The target is a HigA family addiction module antitoxin from an unclassified Caballeronia.

Target sequence: MQTHPARTPGTALKDLLEKNQLKQSEAAKKLEISEALLSLMIKDKARITTDMAVKIERVIGGSADQLVYPQLVADLAKAREAA

Starting binder: QSLRDIVNGMEALNQPSESFKKAFKEAAKIYRKAAKRTKSKRRKARYLEAADRLEAIRKNKGKLTPSEREYLFRAEIGDPDELSDALADAGLPQ

Predicted structure:
Amino acid sequence: MQTHPARTPGTALKDLLEKNQLKQSEAAKKLEISEALLSLMIKDKARITTDMAVKIERVIGGSADQLVYPQLVADLAKAREAA
Amino acid sequence: QSLRDIVNGMEALNQPSESFKKAFKEAAKIYRKAAKRTKSKRRKARYLEAADRLEAIRKNKGKLTPSEREYLFRAEIGDPDELSDALADAGLPQ
Repeated sequence: MQTHPARTPGTALKDLLEKNQLKQSEAAKKLEISEALLSLMIKDKARITTDMAVKIERVIGGSADQLVYPQLVADLAKAREAA
Repeated sequence: QSLRDIVNGMEALNQPSESFKKAFKEAAKIYRKAAKRTKSKRRKARYLEAADRLEAIRKNKGKLTPSEREYLFRAEIGDPDELSDALADAGLPQ
């Protein structure tokens, strides 16, 4: 049966910030991005590219794989429908 | 006006504020039309999610830097395969 995802890239990013006791403003500063972009990513309203995921891992911590894995699952599902 | 013309106009004008809003607005309309026409529940959900992302990004345009607008444009609109699928499902020309 279908798995139900427990996490999205946005929720994974939010949990990472909480684990590091970082407010969004502090995280945005460390990542050198706007708070608006960070907020969009946390809300799953902006995709996290692989380059961005590696930057988050380098600057804050966590695992880039955990940020991008849900997107890969979604992309595979799209490709399967096209076939 | 085709989506490719909107994308190219954004790059050529180097006025991301106006072209950015138009590109994201038009792409969201395409996704919503495709969602209404597709018989696939999975495609419908993906098209509606894409439209919602594009609208959220558009509403935040003024808070984004020029480089962040380019990042989002390439991540969300610059993939012609997904938009080509939506155009086909919406019954619109490329």

Every structure and every effect on binding described here is a computed prediction, not a measurement.

## Step 1: E76K+D85E

With E76K+D85E in place, the binder is predicted to engage the target far less well than the starting design, our first template. Binder E76 lies against target R47 and hydrogen-bonds to its backbone, while binder D85 only grazes target K78. The variant cannot be placed reliably on the target. Putting a positive lysine beside an arginine is the likelier culprit, though the two changes are not separated.

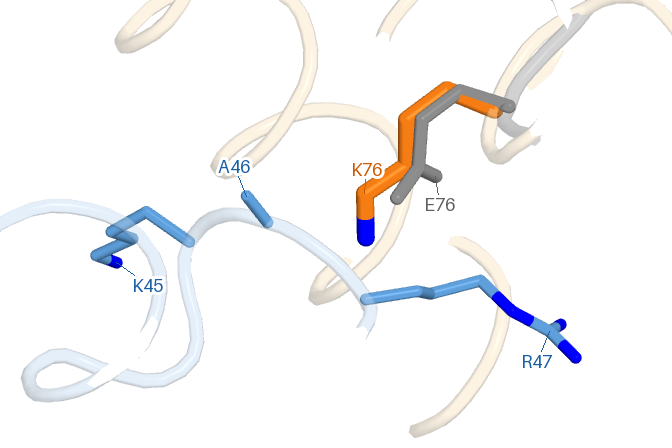
E76K beside target K45, A46 and R47, with the old side chain in gray, the new one in orange and target residues in blue. Here and below, any dashes link polar atoms that lie close in one sampled model; the text follows the consensus of the predictions, so the two can differ.

## Step 2: A56M

According to the prediction, A56M makes the binder much worse at holding the target. The small alanine on the binder's third helix sits against target K45, and with methionine there, no dependable binding arrangement emerges. The gap probably has no room for a long side chain.

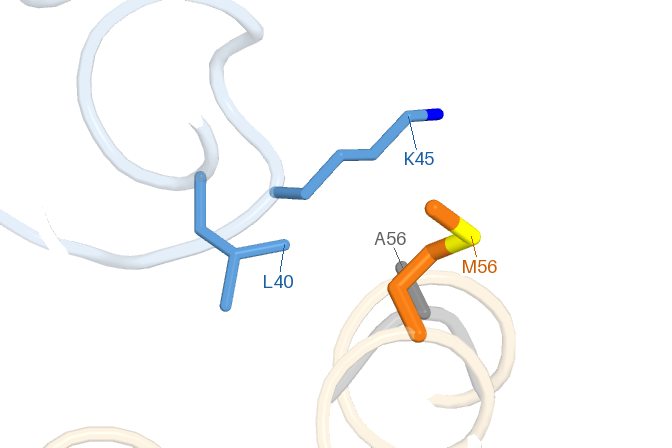
A56M with target L40 and K45.

## Step 3: Y71T+E76Q

Y71T+E76Q sharply weakens predicted affinity, leaving the binder's placement uncertain. In the template, Y71 on the fourth helix rests on target L37, T49 and M52 and hydrogen-bonds to the backbone of R47 and T49. Threonine is probably too short for those jobs, and glutamine removes the negative charge beside target R47. Either loss could matter.

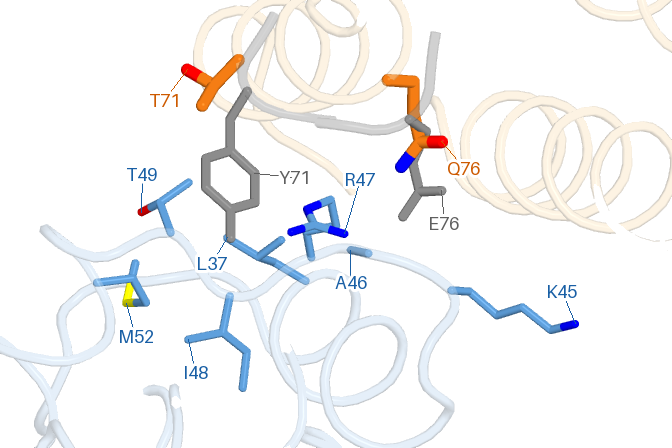
Y71T+E76Q among target residues including L37, R47, T49 and M52.

## Step 4: G78E

With G78E, the modelled binder engages the target better than the template does. Neither glycine nor glutamate makes lasting contact from this position, but other contacts shift. Binder E76 gains a salt bridge to target R47, and D85 gains one to target K78. Meanwhile, binder R46 and E82 stop leaning on K78, and L72 leaves target A46.

The benefit looks indirect, perhaps because glutamate steadies the fourth helix better than flexible glycine. G78E joins the template.

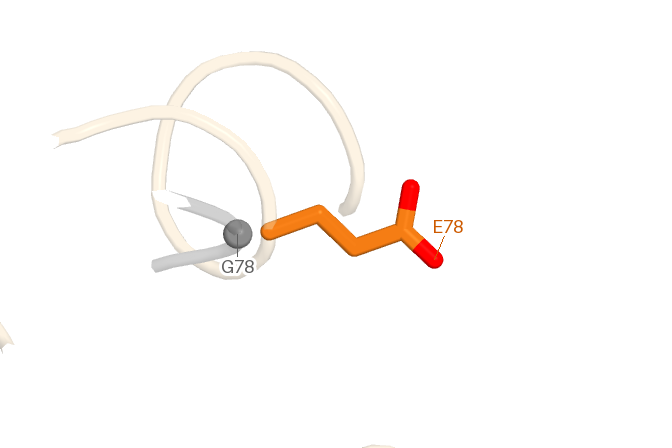
G78E, with no target residue near enough to draw.

## Step 5: K22R+K61S

The prediction says K22R+K61S makes the binder better at holding the target. Neither position keeps a steady contact with the target, before or after, so the contacts do not explain the gain. Both changes are carried forward.

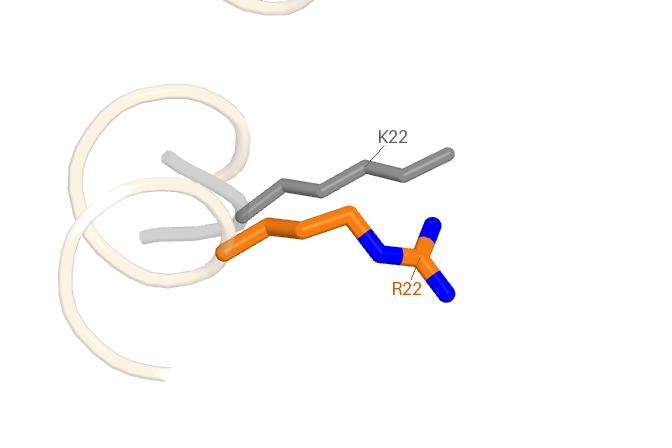
K22R, with no target residue close enough to show.

## Step 6: A12E+A75Q

A12E+A75Q lowers predicted affinity. Binder position 12 makes no lasting contact either way. A75 only brushes target R47 and T49, whereas glutamine settles against T49. Alongside that new contact, binder E76 loses its backbone hydrogen bond to R47, and both E76 and P80 stop resting against that arginine. The larger side chain may be nudging its neighbors out of place.

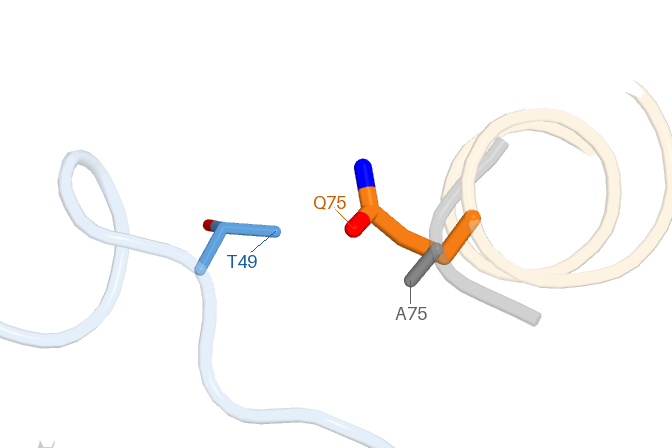
A75Q next to target T49.

## Step 7: Y71F+E76W

Carrying Y71F+E76W, the binder is expected to engage the target far less well than the template, and it has no trustworthy placement. Phenylalanine keeps the ring of Y71 but lacks the hydroxyl that can hydrogen-bond to the target backbone. Tryptophan replaces the carboxylate beside target R47 with a bulky ring system. This pairing cannot tell us whether phenylalanine alone would be tolerated.

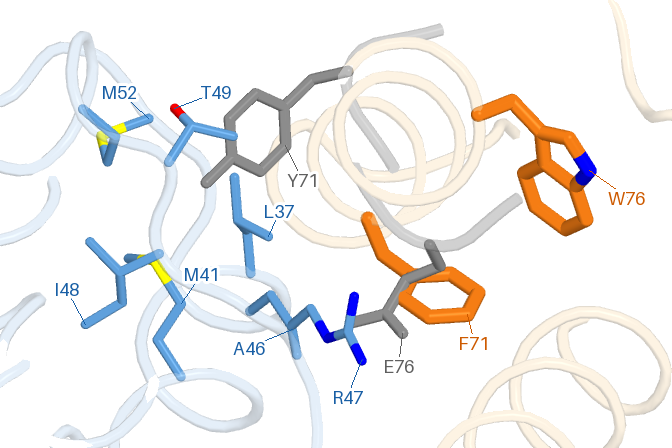
Y71F+E76W laid onto the template's pose, near target L37, R47, T49 and M52.

## Step 8: E49S+I57T

In the prediction, E49S+I57T leaves the binder with a weaker hold. Binder position 49 has no steady target contact, and position 57 just skims target L40 and K45 as either isoleucine or threonine. The contacts offer no explanation, though both new residues generally favor helices less than the ones they replace.

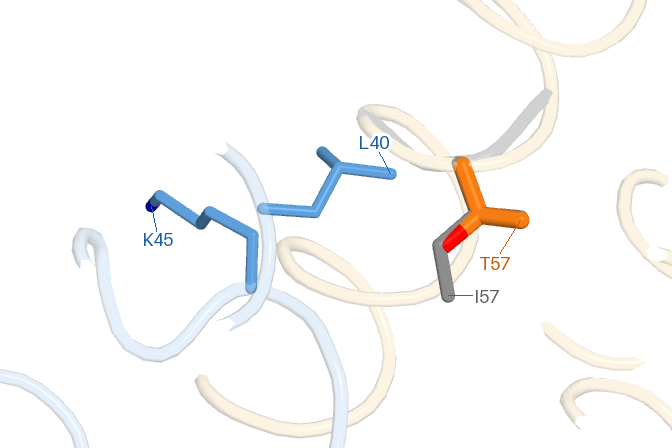
I57T with target L40 and K45.

## Step 9: E76N+E82D

E76N+E82D cuts computed affinity steeply. The shorter, neutral asparagine loses the contacts E76 makes with target R47. On the binder's fifth helix, shortening E82 to aspartate moves its salt bridge from R47 to target K78. Binder N60 picks up a contact with target L40, but that seems poor compensation for taking both acids away from R47.

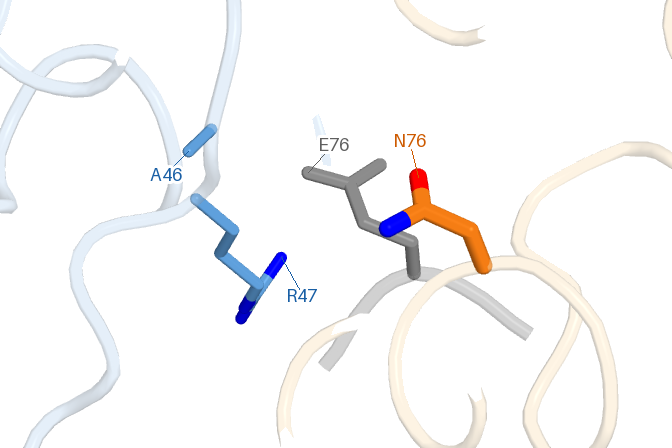
E76N beside target A46 and R47.

## Step 10: K63I+A75V

With K63I+A75V in place, predicted engagement falls far below the template's. Isoleucine still meets target A36, as lysine does, and valine presses on target R47 and T49, which alanine hardly reaches. However, the binder shifts on the target, separating Y71 from target L37 and P80 from target R47. Extra bulk at 75 may be levering the helix away, though K63I could contribute.

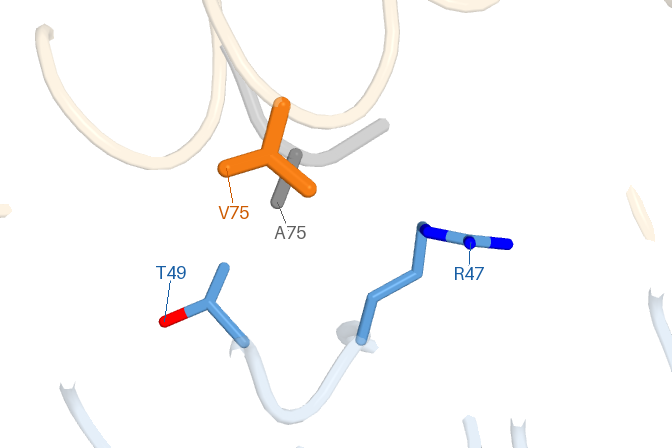
A75V with target R47 and T49.

## Step 11: A45K+D52E

According to the prediction, A45K+D52E improves the binder's hold. Binder position 45 makes no steady contact as alanine or lysine. Binder D52 only just reaches the target's K45, while glutamate, one carbon longer, forms a salt bridge with it. That reach is the natural explanation, although D52E is not tested alone. Both changes enter the template.

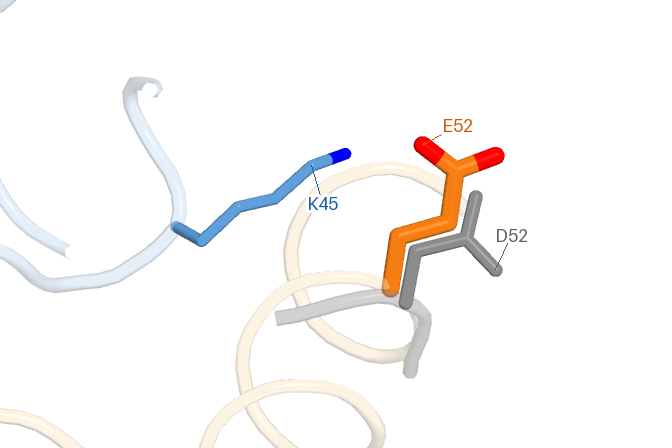
D52E beside target K45.

## Step 12: K63G+E82D

K63G+E82D weakens predicted affinity. Glycine gives up the lysine's packing against target A36, keeping only a faint touch there and at S34. As in step 9, binder D82 pairs with target K78 instead of R47. The bridge from binder E52 to target K45 also disappears, as does the contact between binder I57 and target A46. The loss could stem from either change.

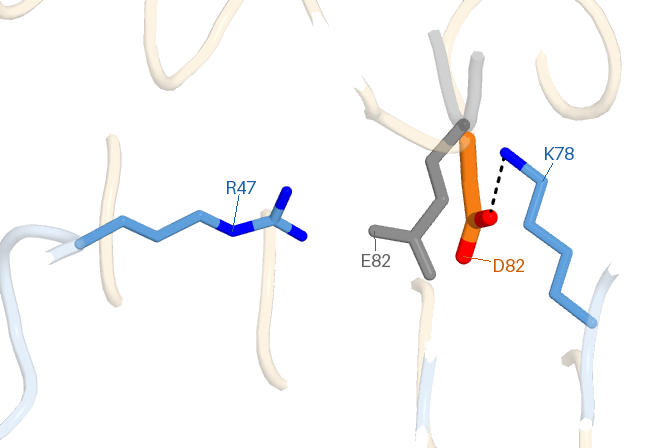
E82D with target R47 and K78.

## Step 13: A75G+E76Q

With A75G+E76Q, the target is engaged far less well in the model than it is by the template. Glutamine is about the size of glutamate, yet it loses the backbone hydrogen bond to target R47 and merely grazes K45, A46 and R47. Glycine loses alanine's light touch on target T49 and may loosen the helix.

Binder P80 also leaves R47, and I57 trades target A46 for L40. New contacts from binder R46 to target K78 and from L72 to target A46 do not make up the difference. Size alone seems insufficient at 76.

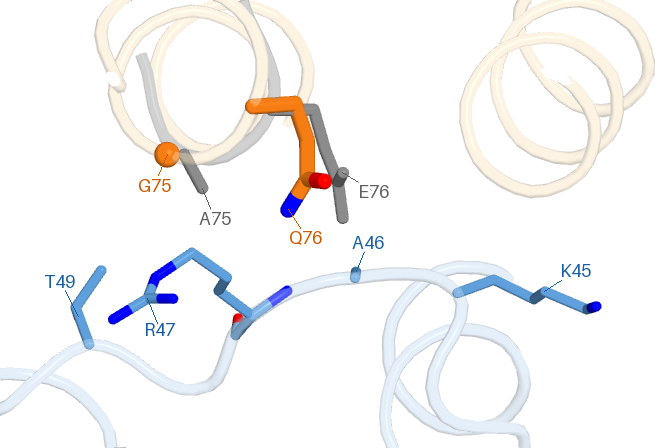
E76Q+A75G near target K45, A46, R47 and T49.

## Step 14: K63H

By the prediction, K63H makes the binder about as good at holding the target as the template. Histidine only brushes target S34 and A36, and binder I57 loses contact with target A46. Close packing at these two spots appears dispensable. With no gain, the template keeps K63.

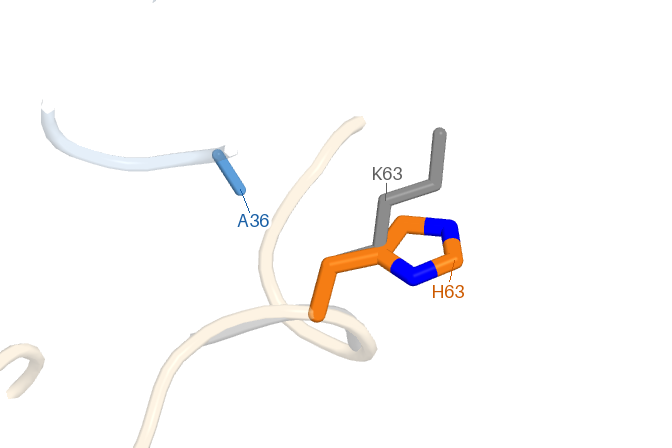
K63H next to target A36.

## Step 15: R46K+E68D

R46K+E68D greatly reduces predicted affinity, and the binder's position becomes uncertain. Binder E68 hydrogen-bonds to both the side chain and backbone of target S34 and lies against S34 and L37. Aspartate keeps the charge but may fall short of those partners. R46K preserves a positive charge near target R47 and looks the milder change, though it is not isolated.

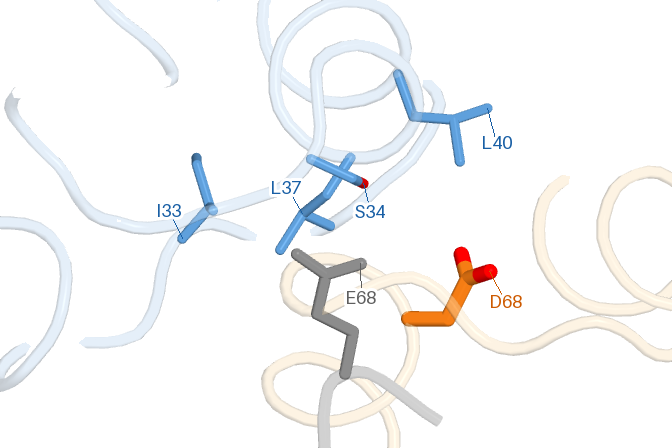
E68D laid onto the template's pose, with target I33, S34, L37 and L40.

## Step 16: I57V+L72F

With I57V+L72F in place, modelled engagement is much poorer than the template's. Phenylalanine extends the leucine's contact with target L37 to L40 and A46, while valine leaves A46 and only skims target L40 and K45. Binder E76 loses its hydrogen bond to the target R47 backbone, and K63 parts from target A36. The ring may be wedging the surfaces apart, so broader local contact need not mean a better fit.

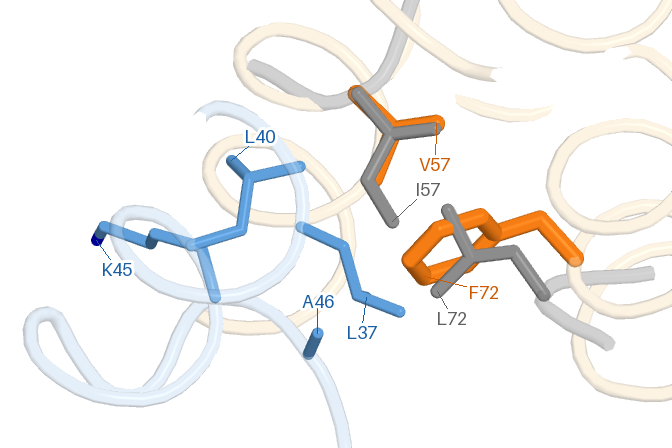
L72F+I57V with target L37, L40, K45 and A46.

## Step 17: R42Y+E68Y

The prediction has R42Y+E68Y making the binder far worse at holding the target, with no reliable placement. The pair removes the arginine that forms a salt bridge with target E81 and the carboxylate that grips target S34. A bulky, neutral tyrosine is probably a poor substitute in both places.

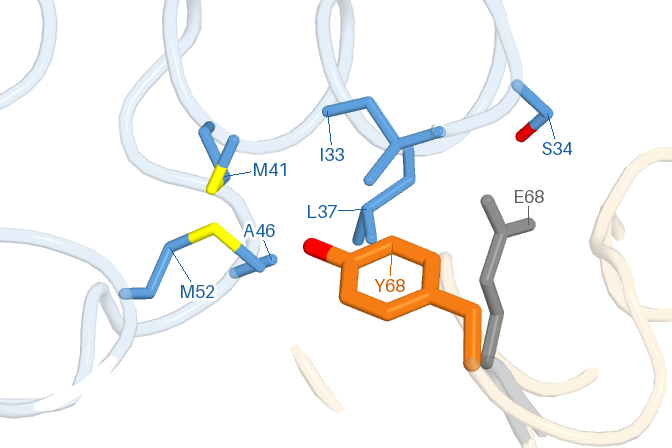
E68Y laid onto the template's pose, among target residues including I33, S34 and L37.

## Step 18: E68L

E68L drastically weakens predicted affinity, again leaving no dependable arrangement. Leucine could in principle lie against target L37, but its side chain cannot hydrogen-bond to S34. This lone change shows how much the prediction depends on position 68. Together with the aspartate and tyrosine variants, it suggests that both the polar tip and the length of glutamate matter.

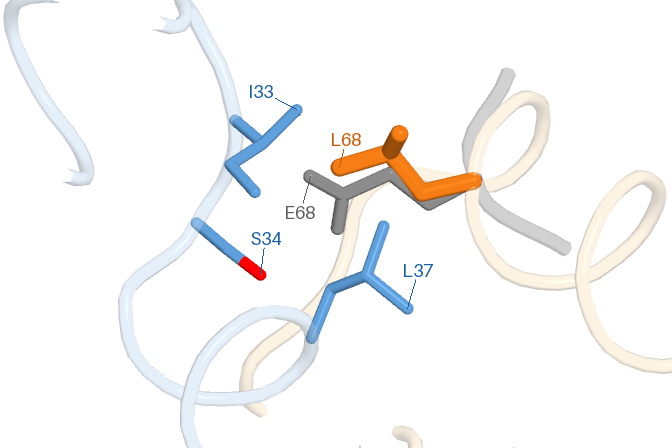
E68L laid onto the template's pose, beside target I33, S34 and L37.

## The final design

The best design is the template from step 11, carrying K22R+A45K+D52E+K61S+G78E. It is predicted to bind far better than the start, and its interface is modelled with confidence.

Final binder: QSLRDIVNGMEALNQPSESFKRAFKEAAKIYRKAAKRTKSKRRKKRYLEAAERLEAIRKNSGKLTPSEREYLFRAEIEDPDELSDALADAGLPQ

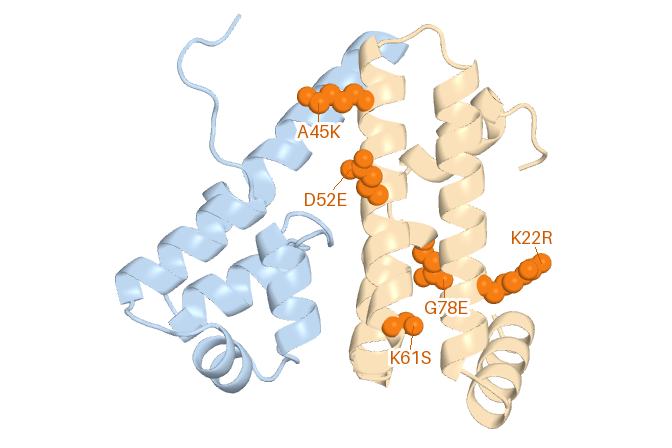
The final complex, with the target in pale blue, the binder in pale orange and side chains that differ from the start as orange spheres.

## What this target wants

The predictions favor an interface built on the binder's fourth helix. They favor glutamate at 68 for hydrogen bonds to target S34, tyrosine at 71 to cover L37, T49 and M52 while bonding to the backbone, and glutamate at 76 against R47. The evidence is most direct for 68, since every replacement at 71 or 76 comes with a second change.

Around that core, the favored design covers target L37 with binder L64 and L72, and keeps small alanines at 56 and 75. Complementary charges complete it: binder E52 with target K45, E82 with R47, D85 with K78, and R42 with E81. Position 63 tolerates histidine, and changes without direct contact, such as G78E, can help.

The predictions argue against bulk at 56, and probably at 72 and 75. They also disfavor shortening or neutralizing the key glutamates, and gaining extra packing at the cost of the hydrogen bond to the target's R47 backbone.